A nanobody against methyltransferase-like protein 27

The surface this nanobody covers on methyltransferase-like protein 27, from Limulus polyphemus, is made of helices and neighboring loops, with charged side chains around a hydrophobic patch. Every structure and outcome here is a computed view of the interface, with no laboratory measurement behind it.

The target: MPQTQFKELPQVQINEVAKDPLNEVIKNASIQERPCEETMDYYKNWASDYDKDTSDAQYKGPQITAEALEKLRLPKTARILDVAAGTGLVGEELRKKGFTNVDGLDGSQALLEIAQKKNVYRRYITALIGDDRKAPLDDNEYDAVVLSGAFSPGHLYTDCLPELIRIVKPGGYICWSMRDFSCYSERFREDKFNEGVEELCRVGLWKKVHEPYTFQNFLVGKEGKVYSMLVTK

The starting nanobody: QVQLVESGGGLVQPGRSLRLSCAASGYGFFVSARAWYRQAPGKQRELVASISKRKSTKYADSVKGRFTISRDNGKNTVYLQMNSLKPEDTAVYYCNVRSLGYWGQGTQVTVSS

Co-folded model of the target and the binder:
């Protein structure tokens, strides 16, 4: 694994026992419990180095998420929303696969400004998403939604899932990749992510296209899972 | 199939209290925000209160301080405690699963001398 010096983060003690300093910045972004405003400030301060740091950590989430979407055989003109789009890494992977009608949504304007320079989305939407917040999007607006690395401490939780279902058409898809942070975050463990996914299946709002499957190296040495859900509302 | 059933409405005098309940039969929606709306005669339906999965609450200005929304996720039931009722609170009250568009049939609340 390449040796990469992290930028000094405010008030963060880079762990004395860490074997991979780059991994500590990614852990801090992914594991730290923060209020939403602090999470946005964290990404604002990190925005200019985000792509390099995630590339150095061999972040595979965007590639794997785009591959999962491609397997669903949607037309390349299907209207897709990348939620928690960040600097547009998923958008880049979708562009490589020929998808031409992709919008990006993220709570961080700073990350979306980086994504705008890549010119991978048709619309760039600065918004937060959750079941108490109605995103500035219509019912049934999209053929699919994708998310990479969005379900993590301080980011998104199961309370956004009904909103994702609202904005996707009946017969459309929601695909994502994630790590299970329940061993590292009480808030994530208490969210009961898998139980929430299953509740929405049980009530008929979506169903699994496949059983969630694992892949290696969501980040270097970290296992991830891929979900693909058909909206059956 | 999930049905939402409101109860607890009725006729009361101004200044009194009522507690509305909304139970979901069948499967629950513990991940979703739940809400109470009301519709007075001749008016559009308006949001009264909402409560998220994590029990974060929001209220219309007209009821803030008088009404309290709560939820019991284990029973898949949402409550609206309505104190200091006024004639202008007279309406049909509906419970709702936000974002997903499930509605109950409504329960009448009438506040009159």
């Amino acid at each position: 694994m390449p040796q990469t010096q992290f930028k000094e983060l405010p008030q963060v003690q880079i762990n004395e026992v860490a074997k991979d300093p780059l991994n500590e910045v990614i852990k801090n972004a992914s594991i730290q419990e923060r209020p939403c405003e602090e999470t946005m400030d964290y990404y604002k301060n990190w925005a200019s180095d985000y792509d390099k740091d995630t590339s150095d950590a061999q972040y595979k989430g965007p590639q794997i998420t785009a591959e999962a979407l491609e397997k669903l055989r949607l037309p390349k003109t299907a209207r897709i929303l990348d939620v928690a789009a960040g600097t547009g890494l998923v958008g880049e992977e979708l562009r490589k696969k020929g998808f031409t009608n992709v919008d990006g949504l993220d709570g961080s304007q700073a990350l979306l400004e980086i994504a705008q320079k890549k010119n991978v989305y048709r619309r760039y939407i600065t918004a937060l998403i959750g079941d108490d917040r109605k995103a500035p999007l219509d019912d049934n607006e999209y053929d699919a939604v994708v998310l990479s690395g969005a379900f993590s401490p301080g980011h998104l939780y199961t309370d956004c899932l009904p909103e994702l279902i609202r904005i996707v058409k009946p017969g459309g898809y929601i695909c994502w990749s994630m790590r299970d942070f329940s061993c590292y975050s009480e808030r994530f463990r208490e969210d009961k992510f898998n139980e929430g996914v299953e509740e929405l299946c049980r009530v008929g709002l979506w169903k699994k296209v496949h059983e969630p499957y694992t892949f290696q190296n969501f980040l270097v040495g970290k296992e991830g899972k891929v979900y693909s859900m058909l909206v059956t509302k | 199939q999930v049905q939402l059933v409101e109860s607890g409405g009725g006729l009361v005098q101004p200044g009194r209290s009522l507690r509305l309940s909304c139970a979901a039969s069948g499967y629950g929606f513990f991940v979703s925000a739940r809400a109470w709306y009301r519709q007075a005669p001749g008016k559009q339906r308006e949001l009264v209160a909402s409560i998220s999965k994590r029990k974060s609450t929001k209220y219309a200005d007209s009821v803030k301080g008088r009404f309290t929304i709560s939820r019991d996720n284990g029973k898949n039931t949402v409550y609206l405690q309505m104190n200091s009722l006024k004639p202008e609170d007279t309406a049909v009250y509906y419970c709702n699963v936000r974002s997903l568009g499930y509605w109950g049939q409504g329960t009448q609340v009438t506040v009159s001398s």

Numbering is sequential along each chain and follows no antibody scheme. At the outset, the binder's CDR1 lies along the target helix bearing Glu199 and Val203, CDR2 reaches Asp132 and Asp191, and CDR3 covers Pro162 and Leu205. All mutations are in the binder, and each candidate is compared with the parent, the best design so far.

Our model estimates that p.Val31Ile/p.Ser32Asn/p.Ser99Arg greatly diminishes binding. In the parent, Val31 of CDR1 rests against the target's Pro162, Gly196 and Leu200, Ser32 grazes Pro162, and Ser99 of CDR3 hydrogen-bonds to Glu163. All three replacements are larger, so crowding is conceivable, but the candidate cannot be placed reliably enough to tell. The parent stays.

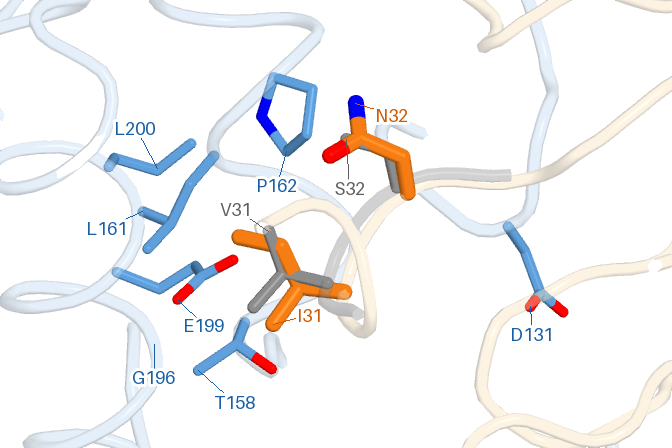
p.Val31Ile/p.Ser32Asn near target Pro162, Gly196 and Leu200, with old side chains in gray, new ones in orange and target residues in blue. Each close-up shows one of several predicted models, with close polar atoms joined by dashes; the text goes by what most predictions agree on, which may be fewer bonds.

As for p.Phe30Arg/p.Val31Ile/p.Ala33Gly, the binder is predicted to end up binding about as well as before. In CDR1, Arg30 trades the phenylalanine's contacts along the target helix for a salt bridge to Glu199. Ile31 extends the valine's contacts to Thr158 and Leu161, while Gly33 gives up a faint touch on Asp132. Isoleucine can evidently fit here, but the set brings no net gain and is not kept.

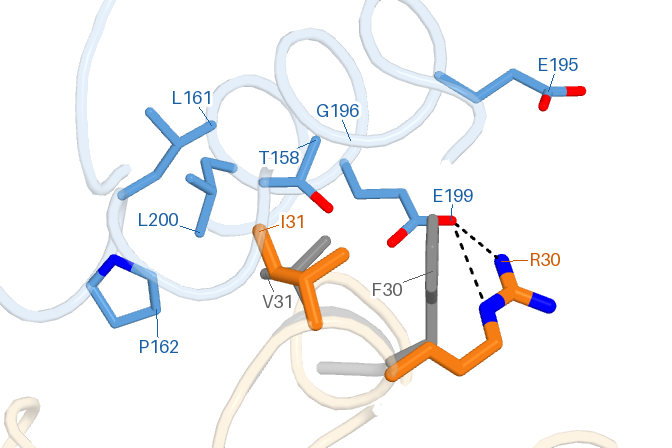
p.Val31Ile/p.Phe30Arg with target Thr158, Leu161, Pro162 and Glu199.

Predicted binding after p.Val31Ile/p.Lys55Asp/p.Gly101Asn is weaker, and the pose becomes uncertain. Neither Lys55 in CDR2 nor Gly101 in CDR3 has a steady target contact in the parent, so lost contacts offer no explanation. Since Ile31 has just been accommodated, I suspect the new negative charge near an acidic surface, or the loss of a flexible glycine. The parent stays.

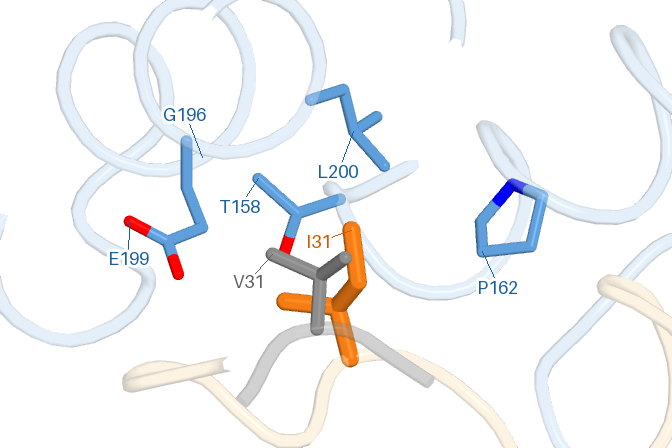
p.Val31Ile among target Thr158, Pro162, Gly196 and Leu200.

The binder is altered by p.Gly28Ser/p.Lys53Ser/p.Ser99Arg, and its modelled grip is greatly tightened. Where Gly28 only brushed the target's Glu199, Ser28 hydrogen-bonds to it through backbone and side chain. In CDR2, Ser53 abandons the lysine's bonds to Thr158 and Asp191 and hydrogen-bonds to Asp131. Arg99 turns the serine's hydrogen bond with Glu163 into a salt bridge and lies against Lys134 and Pro162, despite the like charge of nearby Arg166. The credit cannot be divided, although Arg99 alone seems not to explain the first candidate's collapse. This becomes the parent.

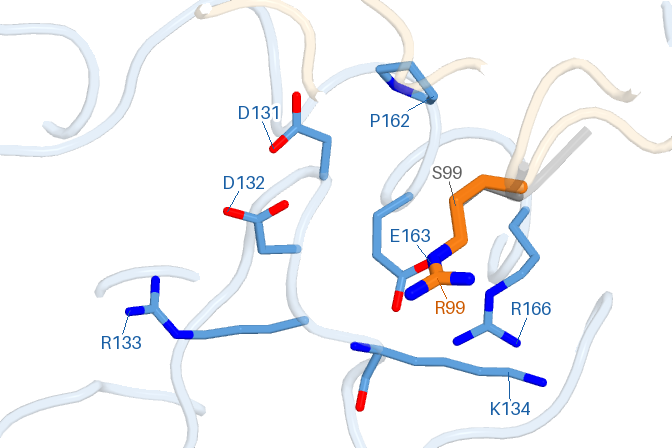
p.Ser99Arg with target Lys134, Pro162, Glu163 and Arg166.

We evaluate p.Tyr27Phe/p.Ser32Gly/p.Arg98Ser for its effect on binding, and the computed call is unfavorable. Without its hydroxyl, CDR1 residue 27 loses its hydrogen bond to the backbone of the target's Arg202. The binder's Ser28 and Phe29 also lose hydrogen bonds to Glu199. Positions 32 and 98 remain marginal contacts, and new bonds to Asp131 and Arg133 apparently do not compensate for a loosened CDR1. The parent is retained.

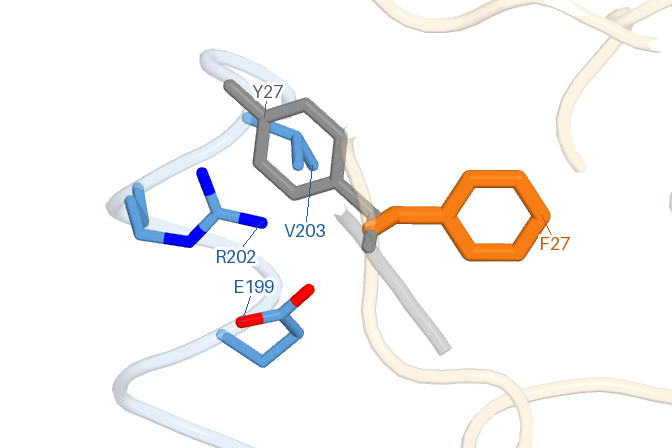
p.Tyr27Phe beside target Glu199, Arg202 and Val203.

Our model estimates that p.Val31Tyr/p.Ala33Met/p.Ser53Arg sharply reduces binding, leaving no dependable pose. In the parent, Val31 fits among the target's Thr158, Pro162, Gly196 and Leu200, while Ala33 and Ser53 sit directly against Asp131. Each small residue becomes a much larger one, so lack of room is a reasonable guess, even though arginine complements an aspartate. None is kept.

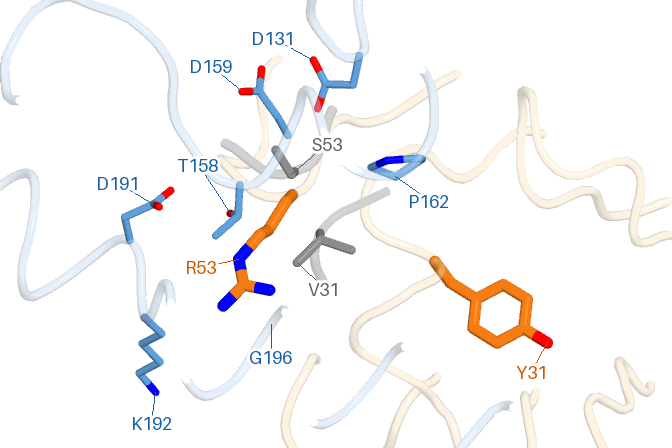
p.Val31Tyr/p.Ser53Arg laid onto the parent's pose, near target Asp131, Thr158, Pro162 and Gly196.

As for p.Ser52Thr/p.Lys55Gly/p.Ser56Arg, the binder is expected to end up binding better. All three lie in CDR2. Ser52 only skimmed the target's Asp131 and Asp132, whereas Thr52, with its extra methyl group, settles against Asp131. Position 55 still has no steady contact, and Arg56 comes just within reach of Asp132, which the serine did not. Closer packing and a positive charge nearer the acidic loop may both help. The trio is carried forward.

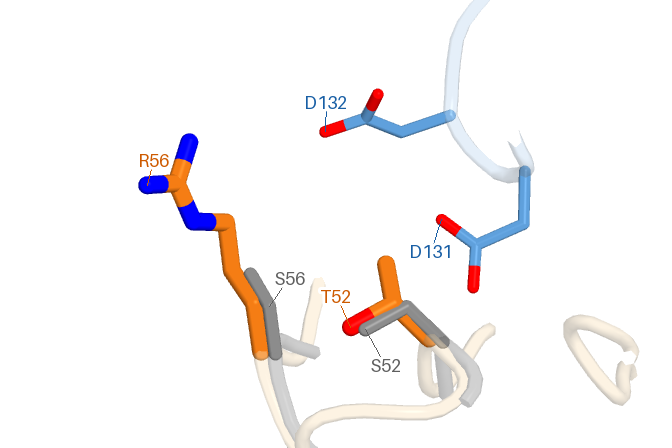
p.Ser52Thr/p.Ser56Arg facing target Asp131 and Asp132.

Binding after p.Arg99Lys/p.Leu100Phe/p.Tyr102Pro is predicted to be far weaker, with no trustworthy placement. These CDR3 positions supply the parent's salt bridge to Glu163, the leucine against Pro162, Ile165 and Leu205, and the tyrosine over Val203 and Leu205. Lysine keeps the charge but not arginine's flat, branched tip, phenylalanine is bulkier than leucine, and proline constrains the backbone. Any of these could be responsible, and the parent stands.

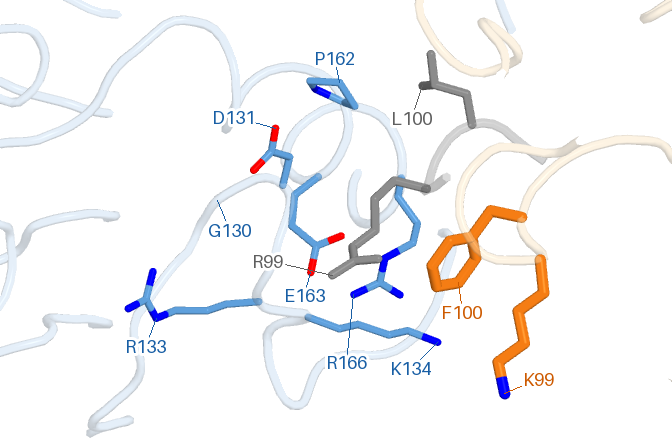
p.Arg99Lys/p.Leu100Phe laid onto the parent's pose, near target Lys134, Pro162, Glu163 and Arg166.

The binder is altered by p.Phe30Pro/p.Ala33Asn/p.Ser53Phe, and its predicted grip is severely loosened. In the parent, Phe30 lies on the target's Lys192, Glu195 and Gly196, Ala33 meets Asp131, and Ser53 hydrogen-bonds to that aspartate. The new pose is too uncertain to read, but proline may distort CDR1, phenylalanine has no hydroxyl to offer, and 33 and 53 are again enlarged together. The parent stays.

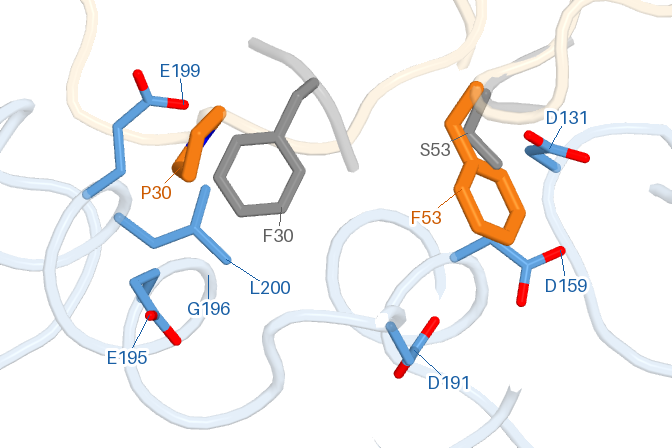
p.Ser53Phe/p.Phe30Pro laid onto the parent's pose, near target Asp131, Glu195 and Gly196.

For p.Thr52Pro/p.Arg54Thr/p.Tyr102Val, the computed call on binding is strongly unfavorable, and no convincing pose emerges. The parent's Arg54, in CDR2, sits near the target's Arg187 but also forms a salt bridge with Asp191, so threonine would remove an attraction along with a repulsion. Proline may reshape the loop where Thr52 meets Asp131, and valine has less reach than tyrosine toward Val203 and Leu205. Nothing is carried forward.

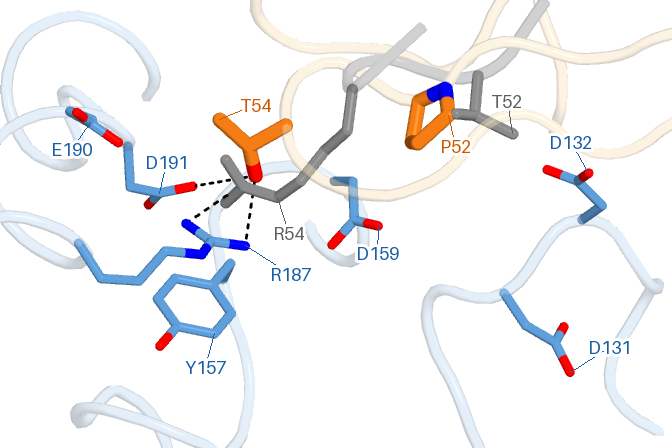
p.Arg54Thr/p.Thr52Pro with target Asp131, Arg187 and Asp191.

Our model estimates that p.Tyr27Asp/p.Val31Ala/p.Thr52Met diminishes binding by a wide margin. Asp27 keeps contact with the target's Arg202 but loses the tyrosine's backbone bond to it and its contacts with Glu199 and Val203. Ala31 leaves Thr158, Pro162 and Leu200, making a backbone hydrogen bond to Glu199 instead. Met52 reaches Asp132 as well as Asp131, but the binder's Ser28 loses its bonds to Glu199 and Tyr102 leaves Val203. Lost hydrophobic contact seems the likeliest cost, and the parent remains.

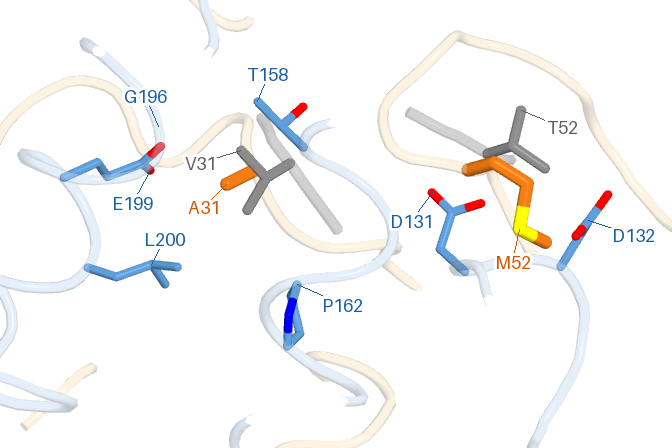
p.Val31Ala/p.Thr52Met with target Asp131, Asp132, Pro162 and Leu200.

As for p.Ser28Tyr/p.Ser53Ala, the binder is predicted to end up binding much worse. Tyr28 leans on the target's Glu199 without the serine's hydrogen bonds, and Ala53 loses the bonds to Asp131, merely brushing Asp159. Arg56 gains a salt bridge to Asp131, but Phe29 loses its backbone bond to Glu199 and Tyr102 slips off Val203. The serines may help seat the loops, though this pair cannot show which matters more. Both stay.

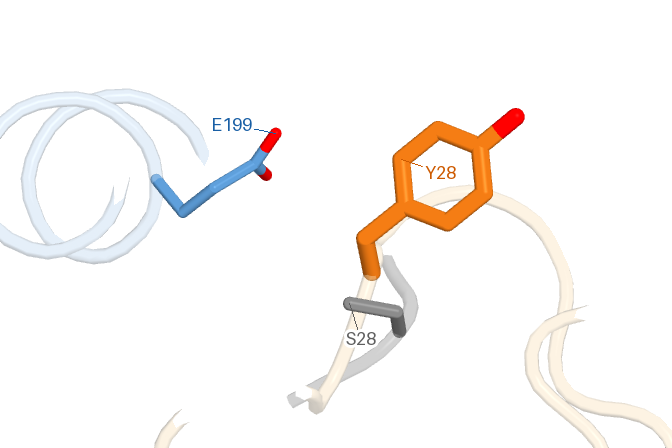
p.Ser28Tyr against target Glu199.

Modelled binding after p.Ser28Tyr/p.Val31Thr/p.Arg99Trp is much weaker, and the binder has no well-defined position. Tyr28 again replaces a hydrogen-bonding serine. Threonine matches valine's shape but would put a hydroxyl near the target's Pro162 and Leu200, and tryptophan cannot reproduce the salt bridge to Glu163. Each is a plausible liability, and the parent is unchanged.

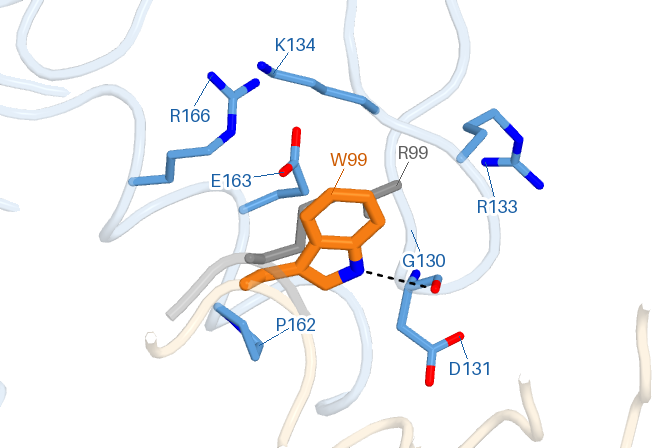
p.Arg99Trp near target Lys134, Pro162, Glu163 and Arg166.

The binder is altered by p.Tyr27Ala/p.Phe29Met/p.Leu100Ser, and its computed grip is greatly loosened. In the parent, Tyr27 and Phe29 both cover the target's Val203, while Leu100 lies against Pro162, Ile165 and Leu205. There is no reliable pose to inspect, but removing two rings and making the leucine small and polar probably leaves this hydrophobic patch poorly covered. The parent holds.

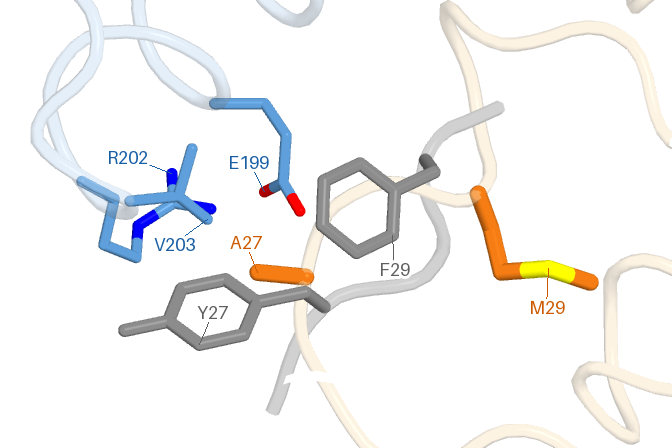
p.Tyr27Ala/p.Phe29Met beside target Glu199, Arg202 and Val203.

We evaluate p.Phe30Arg/p.Ser32Ala, and the predicted effect on binding is favorable. In place of the phenylalanine's packing on the helix, Arg30 forms a salt bridge with the target's Glu199 and hydrogen-bonds to the backbone of Asp191 and Lys192. Ala32 sits against Pro162, which the serine only grazed, a natural match of nonpolar surfaces. The hydrogen bonds from Tyr27 to Arg202 and Ser28 to Glu199 disappear, so they seem dispensable here. Arg30 brought no net gain earlier in different company, and I would credit the pair, which becomes the parent.

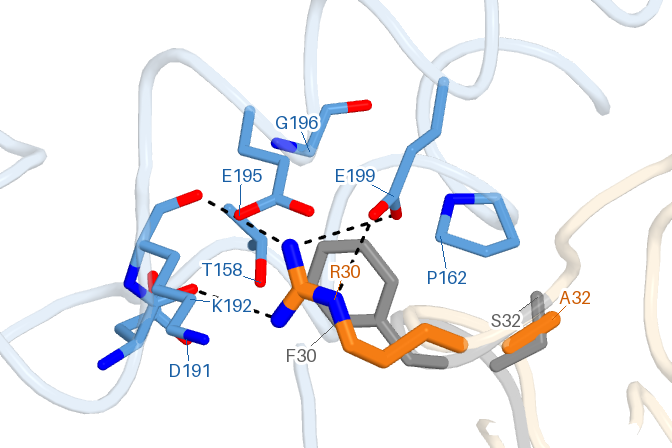
p.Phe30Arg/p.Ser32Ala with target Pro162, Asp191, Lys192 and Glu199.

Our model estimates that p.Ser28Thr/p.Phe29Leu/p.Arg99Asp diminishes binding markedly. Thr28 and Leu29 only skim the target's Glu199 and Val203, where their predecessors made firm contact. The parent's Arg99 by now forms salt bridges with both Asp132 and Glu163; Asp99 loses these and puts a negative charge beside Glu163. Ala32 also leaves Pro162, and Tyr102 leaves Val203. Charge reversal is the most obvious suspect, though it is not tested alone. The parent stays.

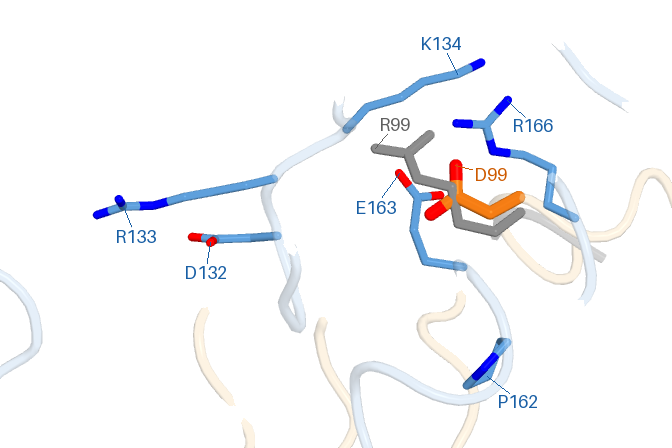
p.Arg99Asp with target Asp132, Glu163 and Arg166.

The best design overall therefore combines p.Gly28Ser/p.Lys53Ser/p.Ser99Arg, p.Ser52Thr/p.Lys55Gly/p.Ser56Arg and p.Phe30Arg/p.Ser32Ala. It has a confidently modelled interface and is predicted to bind far better than the start.

Its sequence: QVQLVESGGGLVQPGRSLRLSCAASGYSFRVAARAWYRQAPGKQRELVASITSRGRTKYADSVKGRFTISRDNGKNTVYLQMNSLKPEDTAVYYCNVRRLGYWGQGTQVTVSS

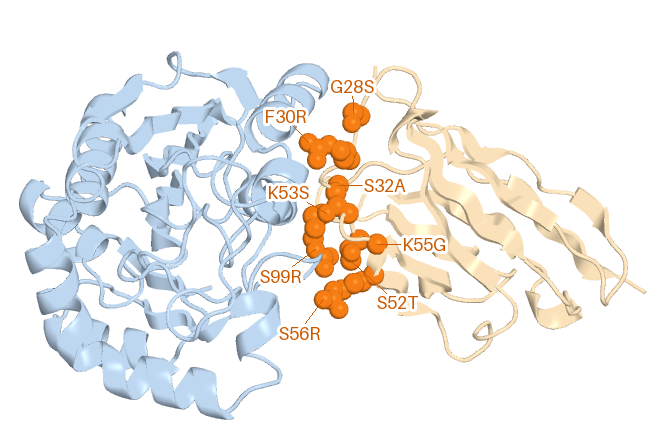
The final complex, with the target pale blue, the binder pale orange and side chains that differ from the start as orange spheres.

For this target, the predictions favor a hydrophobic center flanked by arginines that meet its acidic residues. The binder's Tyr27, Phe29 and Tyr102 cover the target's Val203, Leu100 lies on Pro162, Ile165 and Leu205, and Val31 and Ala32 fit against Pro162. Around them, Arg30 pairs with Glu199, Arg56 with Asp131, Arg98 with Asp132, and Arg99 with Asp132 and Glu163. Compact residues are favored at 28, 33, 52 and 53, although Ser53 has no steady contact in the final model.

The predictions disfavor stripping hydrophobic surface from the center, adding bulk at 28, 33 or 53, and introducing aspartates or prolines at the loop positions tried. Positive charge is no guarantee, since Arg53 and Lys99 both appear in poorly rated candidates. Because mutations always arrive in groups, these preferences remain inferences about any single position.